A minibinder against a DUF1474 family protein

The target is a DUF1474 family protein from the Terrabacteria group, possibly a single domain of it.

Target sequence: MITKLNDSDFTLNCLRDDVLFELEVIKGKIDDVLTMHVWFGDEMFNQRKLENKEELMRYAYGYNESRIQHEHTTDLLTVYLDQLSDIIKELDEGIKKIDRAHDEIGNGQHNDEQ

Starting binder: SRKELFEKLLEKAAKFLSKDDYDKLEEAIKTSSKSRDVLKAFFELMKKNGVSYFSAFIIALEAMLEVP

Here is the predicted structure of the unmutated complex.
């Protein structure tokens, strides 16, 4: 017996699985950037106060590397938020497609059946 | 993908790491279930090979930027 699946049910299941996979991927990317940022903070800001000239000069010597680290972190988060926006759009458009198909079935365009 | 990230990270690390330490990083990539563990191994091995922590941060972030 061939089981005839409703096209809407198959489409919904595929949408759910695709969106969940993409969300897990982007969450993992954000977790990695956060981990890197936490570790950077632990290395860079392990003192509450800079109390002498030597400590101040050490931070000054690291300024350019810290600026680049900040720039790369910002760039990565920007890219990942764009990717997250695309996933949200995919979900929204997929749900709208399913809702339109249900409305068309429910409105009784049954020229061939009844 | 995570696989592409780890391959890029290994590629970028290759010119800094001894053969033994490169092999350790490659093994960590094969055996770790979490990217955090791979990243931790990367920083430890780069530090062992004389790469500053700041330089290693920039290298890892560049690897992340270079993969989809």
């Amino acid at each position: 017996m061939i089981t005839k699946l409703n096209d809407s049910d198959f489409t919904l299941n595929c949408l759910r699985d695709d969106v969940l996979f993409e969300l897990e991927v982007i969450k993992g990317k954000i977790d990695d950037v956060l981990t890197m940022h936490v570790w950077f903070g632990d290395e860079m800001f392990n003192q509450r106060k800079l109390e002498n000239k030597e400590e101040l000069m050490r931070y000054a010597y690291g300024y350019n590397e810290s600026r680049i680290q900040h720039e790369h972190t910002t760039d990565l988060l920007t890219v990942y938020l764009d990717q997250l926006s695309d996933i949200i759009k995919e979900l929204d458009e997929g749900i709208k497609k399913i809702d339109r198909a249900h409305d068309e079935i429910g409105n009784g365009q049954h020229n061939d059946e009844q | 993908s995570r696989k592409e990230l780890f391959e890029k990270l290994l590629e970028k690390a290759a010119k800094f790491l001894s053969k033994d330490d490169y092999d350790k990083l490659e093994e960590a990539i094969k055996t770790s279930s979490k990217s955090r563990d791979v990243l931790k191994a990367f920083f430890e091995l780069m530090k062992k090979n004389g790469v500053s922590y700041f330089s290693a941060f920039i290298i890892a972030l560049e690897a992340m930027l270079e993969v989809p």

All structures and binding outcomes below come from computation, and none has been measured.

The first candidate makes the change I58->V in the binder's fourth helix, and predicted affinity falls. In the baseline, which is the best design so far and at this point the starting one, I58 rests against target E65 and I68. With valine the model cannot place the binder reliably. Valine keeps the branched shape but is a carbon shorter, so it may fail to reach that patch. Isoleucine stays.

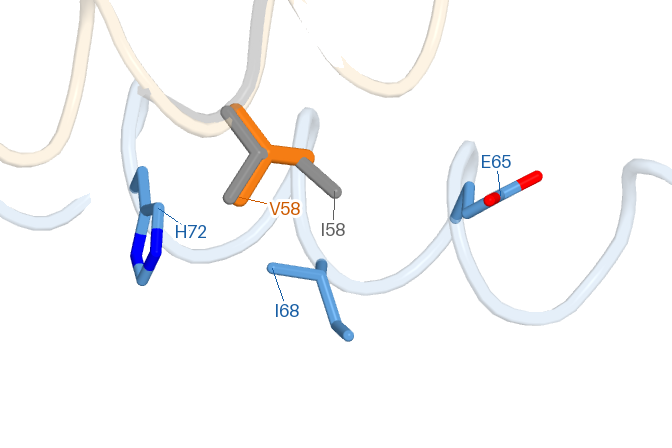
I58->V near target E65, I68 and H72, with the old side chain in gray, the new one in orange and target residues in blue. These views use one predicted model apiece and draw its polar contacts as dashes; the text counts only contacts that most of the models share.

At the same position, I58->R gives a poorer predicted binder. Arginine could in principle pair with target E65, but no dependable bound arrangement emerges. A long, charged side chain is probably a poor substitute for compact hydrophobic packing beside target I68, and the baseline is kept.

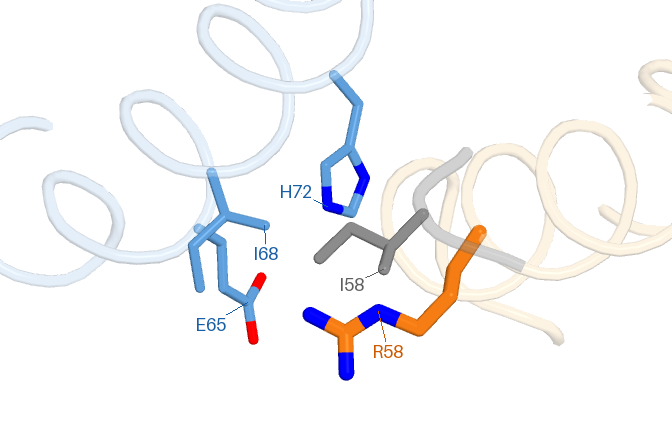
I58->R with target E65, I68 and H72.

R2->K, in the binder's first helix, leaves predicted affinity about level. Arginine lies against target G28 and hydrogen bonds to its backbone, whereas lysine only grazes that residue. The hydrogen bond thus seems dispensable, at least when a long, positive side chain remains. With nothing gained, R2 is retained.

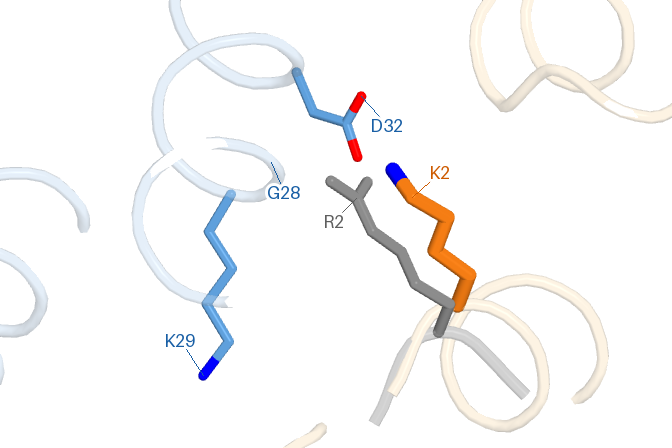
R2->K with target G28, K29 and D32.

In the binder's third helix, R36->I is computed to be unfavorable. R36 lies against target W39, and the isoleucine candidate has no trustworthy docked structure. Arginine can lay its long chain and flat, charged tip along an aromatic ring, something a short, branched residue is unlikely to reproduce. The change is dropped.

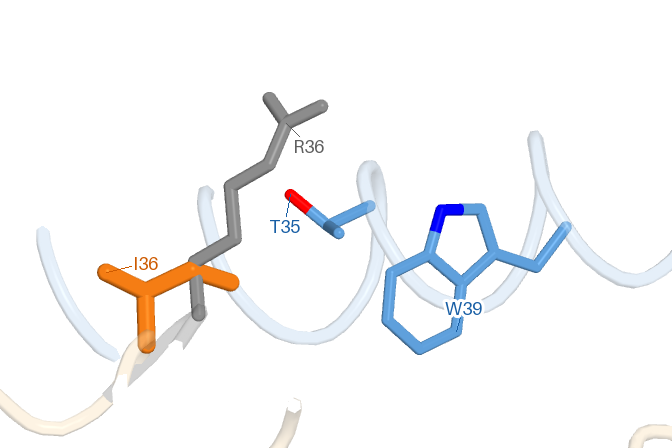
R36->I with target T35 and W39.

The next candidate carries E62->Y in the fourth helix, and its predicted affinity falls. Binder E62 makes only glancing contact with target H72, and with tyrosine the binder's placement becomes uncertain. So faint an original contact does not explain the loss. Glutamate remains.

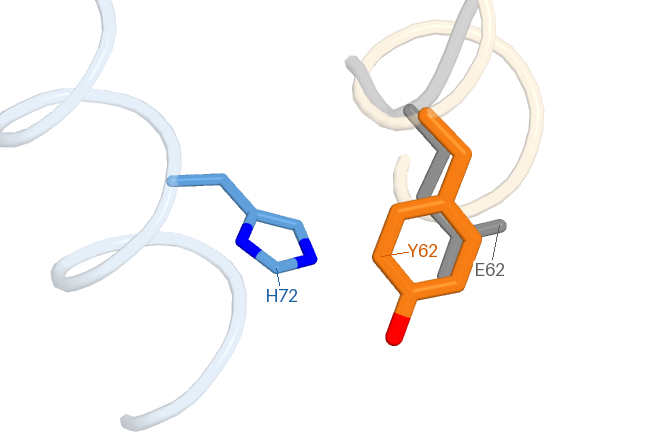
E62->Y beside target H72, with the candidate overlaid on the earlier design's pose.

With F54->P, near the start of the fourth helix, predicted affinity rises sharply. Phenylalanine contacts target F40, M44 and E65, while proline keeps M44 and E65 and gives up F40. At the far end of the helix, binder P68 gains contact with target V79. One reading is that the large ring props the helix away from the target and a compact residue lets it settle along its length. Proline is also well tolerated in the first turn of a helix, where its missing backbone NH costs little. This candidate becomes the baseline.

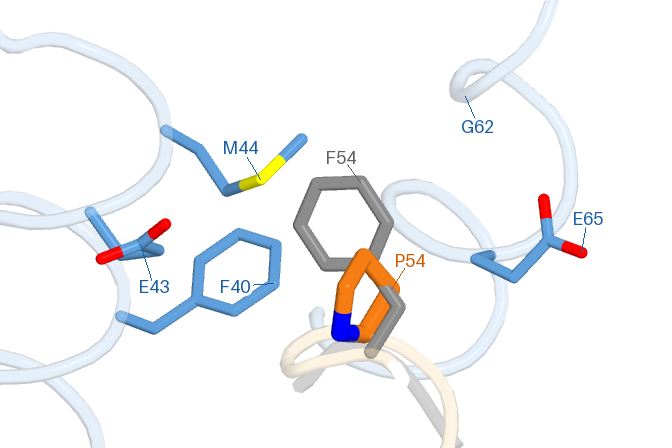
F54->P with target F40, E43, M44, G62 and E65.

R2->F makes a much poorer predicted binder. In the new baseline, binder R2 forms a salt bridge with target D32, and with phenylalanine no reliable complex is modelled. Since lysine was tolerated earlier, this position appears to suit a flexible, positive side chain near the acidic D32, and a neutral ring offers neither quality. R2 stays.

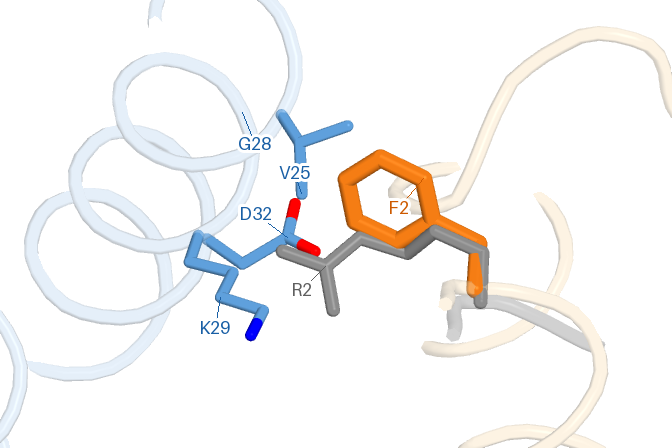
R2->F with target V25, G28, K29 and D32.

L61->Q, in the middle of the fourth helix, is computed to be favorable. Leucine packs against target M36, Q69 and H72. Glutamine still rests on H72, and it adds hydrogen bonds to H72, T73 and the backbone of Q69. Binder F57 loses its contact with target W39, but the balance is positive. Although the site looks like a natural home for leucine, it is lined with polar groups that an amide can satisfy, which likely accounts for the gain. Q61 joins P54 in the baseline.

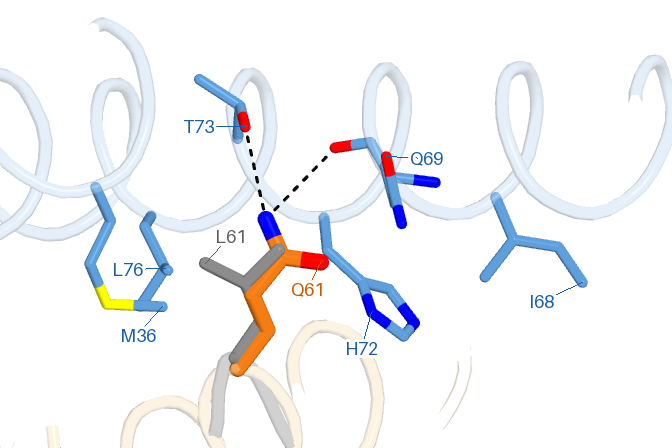
L61->Q with target M36, I68, Q69, H72, T73 and L76.

For I58->Y, predicted affinity falls steeply. Binder I58 now sits against target Q69 as well as E65 and I68, and the tyrosine candidate cannot be docked with any certainty. A smaller residue, a charged one and an aromatic one have all done worse here, which suggests a space closely matched to isoleucine. The baseline is unchanged.

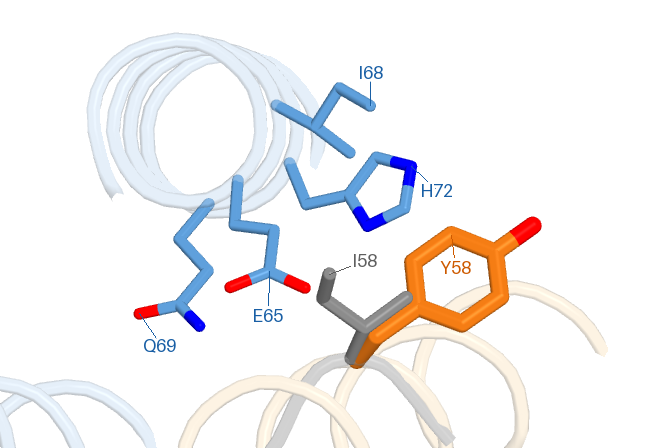
I58->Y with target E65, I68, Q69 and H72.

Toward the end of the fourth helix, L65->M is computed to be unfavorable. Leucine covers target H72, D75 and L76, while methionine keeps H72 and L76 but leaves D75. Binder M64 picks up target D32, and binder P68 comes away from target V79. The branched tip of leucine may seat this end of the helix better than a slender, flexible chain does, so L65 is kept.

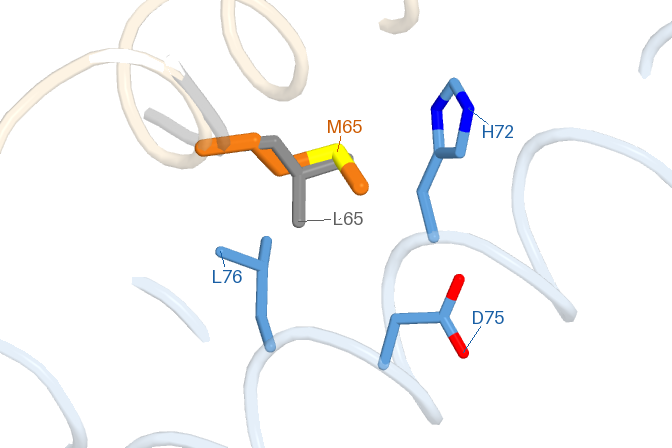
L65->M with target H72, D75 and L76.

P68->A, at the binder's last residue, is computed to be neutral. Proline rests on target V79, whereas alanine merely brushes V79, Y80 and Q83. Elsewhere, binder E62 gains target H72, and contact with target D32 passes from binder L39 to M64. These shifts may cancel, or the terminal contact may simply be worth little. The baseline keeps proline.

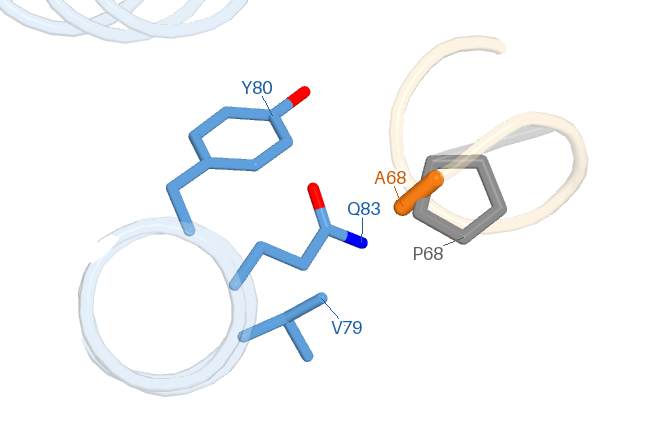
P68->A with target V79, Y80 and Q83.

The candidate with F57->I, in the fourth helix, is a poorer predicted binder. Phenylalanine spans target M36, F40 and Q69, while isoleucine touches W39 and F40. The surroundings shift too. Binder P54 trades target E65 for F40 and E43, and binder S55 gains a hydrogen bond to E65. Binder L39 leaves target W39, and the salt bridge from binder R2 to target D32 disappears. A broad ring probably fills this largely hydrophobic area in a way that isoleucine cannot, and F57 stays.

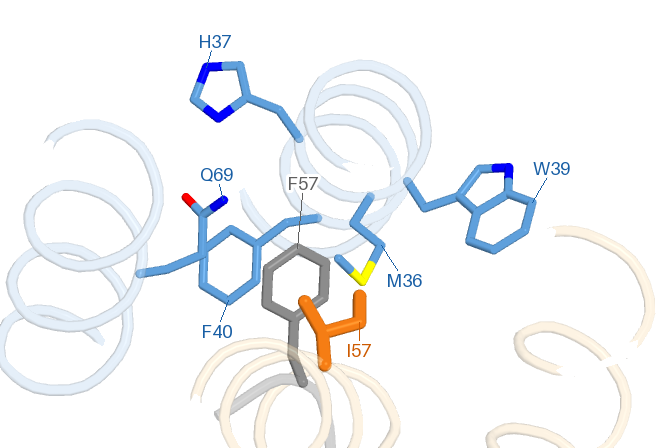
F57->I with target M36, H37, W39, F40 and Q69.

P54->Y is computed to be strongly unfavorable. In the current baseline, proline sits on target E65 and its backbone hydrogen bonds to target Q69. Tyrosine contacts M44 and E65 but lacks that bond. Binder M64 gains target D32, while the R2 salt bridge and the contact between binder P68 and target V79 are both lost. The result echoes the original phenylalanine and supports the idea that bulk here disturbs the seating of the whole binder. The change is discarded.

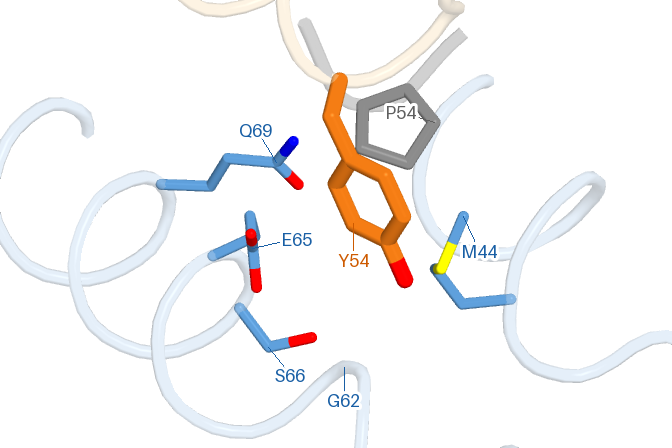
P54->Y with target M44, G62, E65, S66 and Q69.

With M64->L, late in the fourth helix, predicted affinity falls a long way. Methionine touches both M36 and L76 of the target, but leucine reaches only L76. Binder F43 also loses target M36, and binder P68 loses target V79. The two side chains are similarly hydrophobic, so shape is the likely cause: an unbranched chain can extend between target residues that a forked one cannot span. M64 is retained.

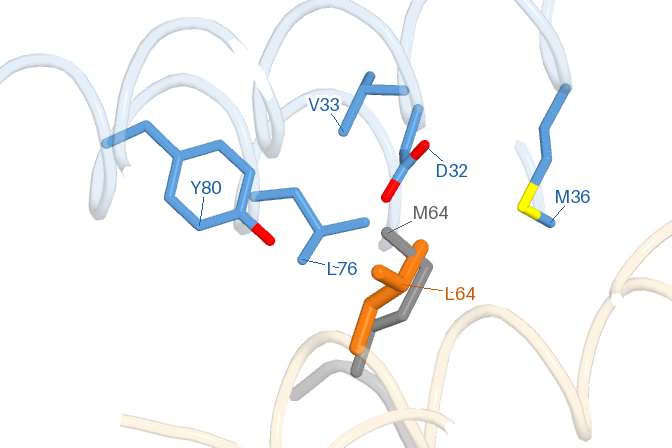
M64->L with target D32, V33, M36, L76 and Y80.

Shortening the amide with Q61->N yields a far poorer predicted binder. Glutamine hydrogen bonds to target H72, T73 and the Q69 backbone. Asparagine bonds to Q69 and packs against H72 and L76, but the bonds to H72 and T73 are gone, and binder F57 regaining target W39 does not compensate. Polarity alone appears insufficient, and the amide seems to need glutamine's extra carbon to reach its partners. Q61 stays.

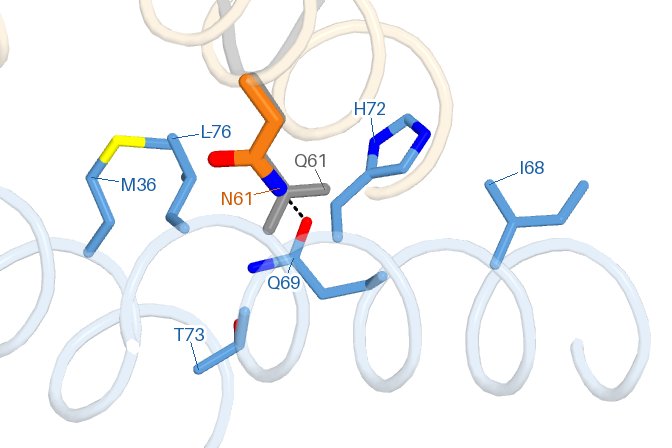
Q61->N with target M36, I68, Q69, H72, T73 and L76.

P54->K is computed to be highly unfavorable. Proline's contacts with target E65 and Q69 give way to a complex too uncertain to interpret. The nearby E65 might seem to invite a positive charge, but lysine is long and may meet the same shortage of room as the aromatic rings. Proline is kept.

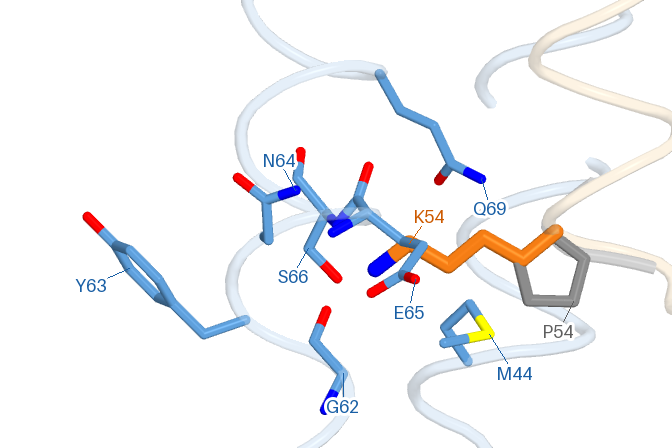
P54->K with target M44, G62, Y63, N64, E65, S66 and Q69, with the candidate overlaid on the earlier design's pose.

With P54->A, predicted affinity is essentially unchanged. Alanine keeps the contact with target E65 without the backbone hydrogen bond to target Q69, and binder M64 gains target D32. Because alanine matches proline while phenylalanine, tyrosine and lysine all trail far behind, small size seems to matter more than proline's ring or that bond. The baseline continues with P54.

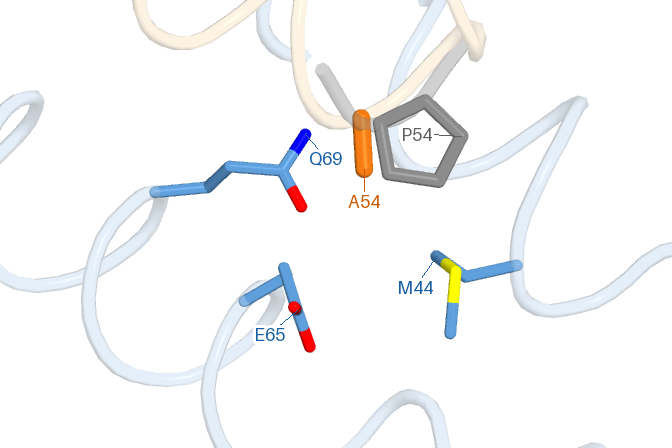
P54->A with target M44, E65 and Q69.

For F43->S, in the binder's third helix, predicted affinity rises. Phenylalanine packs against target M36 and W39, whereas serine has no persistent contact with the target. Binder F57 gains target W39 and releases Q69, and binder P54 moves from target E65 to F40 and E43. Binder Q61 loses its bond to the Q69 backbone. The benefit is presumably indirect, with removal of the ring giving F57 room to settle against W39. This candidate becomes the baseline.

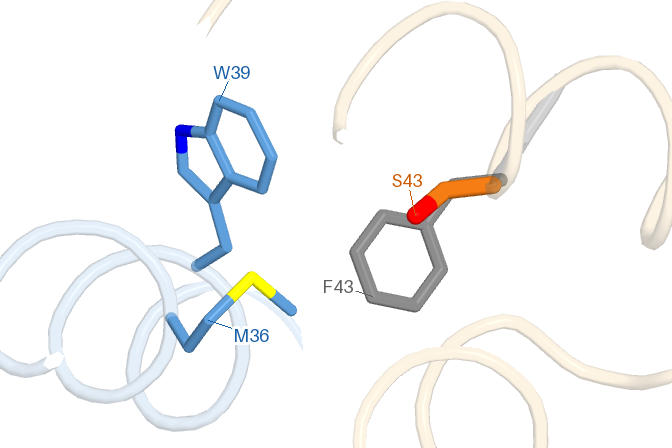
F43->S with target M36 and W39.

That last baseline is the best design overall. It combines F54->P, L61->Q and F43->S, has a confidently modelled interface, and is a far better predicted binder than the starting design.

Final binder: SRKELFEKLLEKAAKFLSKDDYDKLEEAIKTSSKSRDVLKAFSELMKKNGVSYPSAFIIAQEAMLEVP

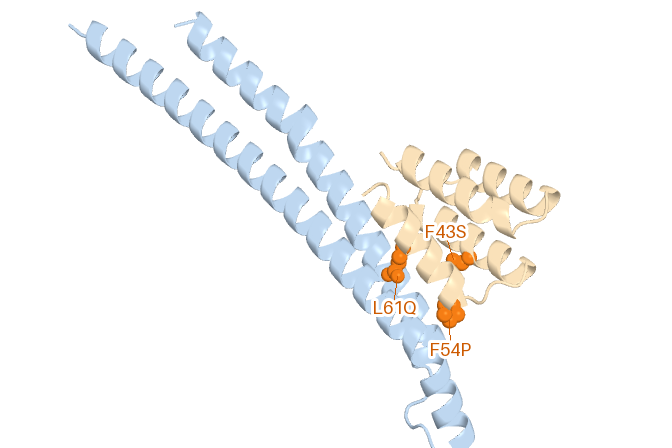
The whole final complex, with the target in pale blue, the binder in pale orange and side chains that differ from the start as orange spheres.

The predictions favor a binder whose third and fourth helices cover the target's hydrophobic stretch of M36, W39 and F40 and continue across to I68, H72 and L76. The fourth helix carries most of the interface, and each position has its own preferred shape. These are an aromatic ring at binder 57 against target M36, W39 and F40, isoleucine at 58 against E65, I68 and Q69, unbranched methionine at 64 against D32, V33 and L76, and leucine at 65 against H72, D75 and L76. Binder 61 favors glutamine, long enough to lie on target H72 and hydrogen bond to T73.

Around this core, the models favor arginine at binder 36 along target W39 and a positive residue at binder 2 near target D32. Binder S35 and L39 also contact D32, though neither was varied, and the terminal position 68 accepts proline or alanine. Small residues are favored in two places: proline or alanine at binder 54, and serine over phenylalanine at 43.

The predictions argue against large or long side chains at binder 54, the aromatic replacements tried at 2, 58 and 62, and isoleucine at 36 or 57. They also discourage seemingly mild swaps that alter reach or branching at 58, 61, 64 and 65. On this surface, a side chain that fits its space is predicted to do more than one that simply touches more of the target.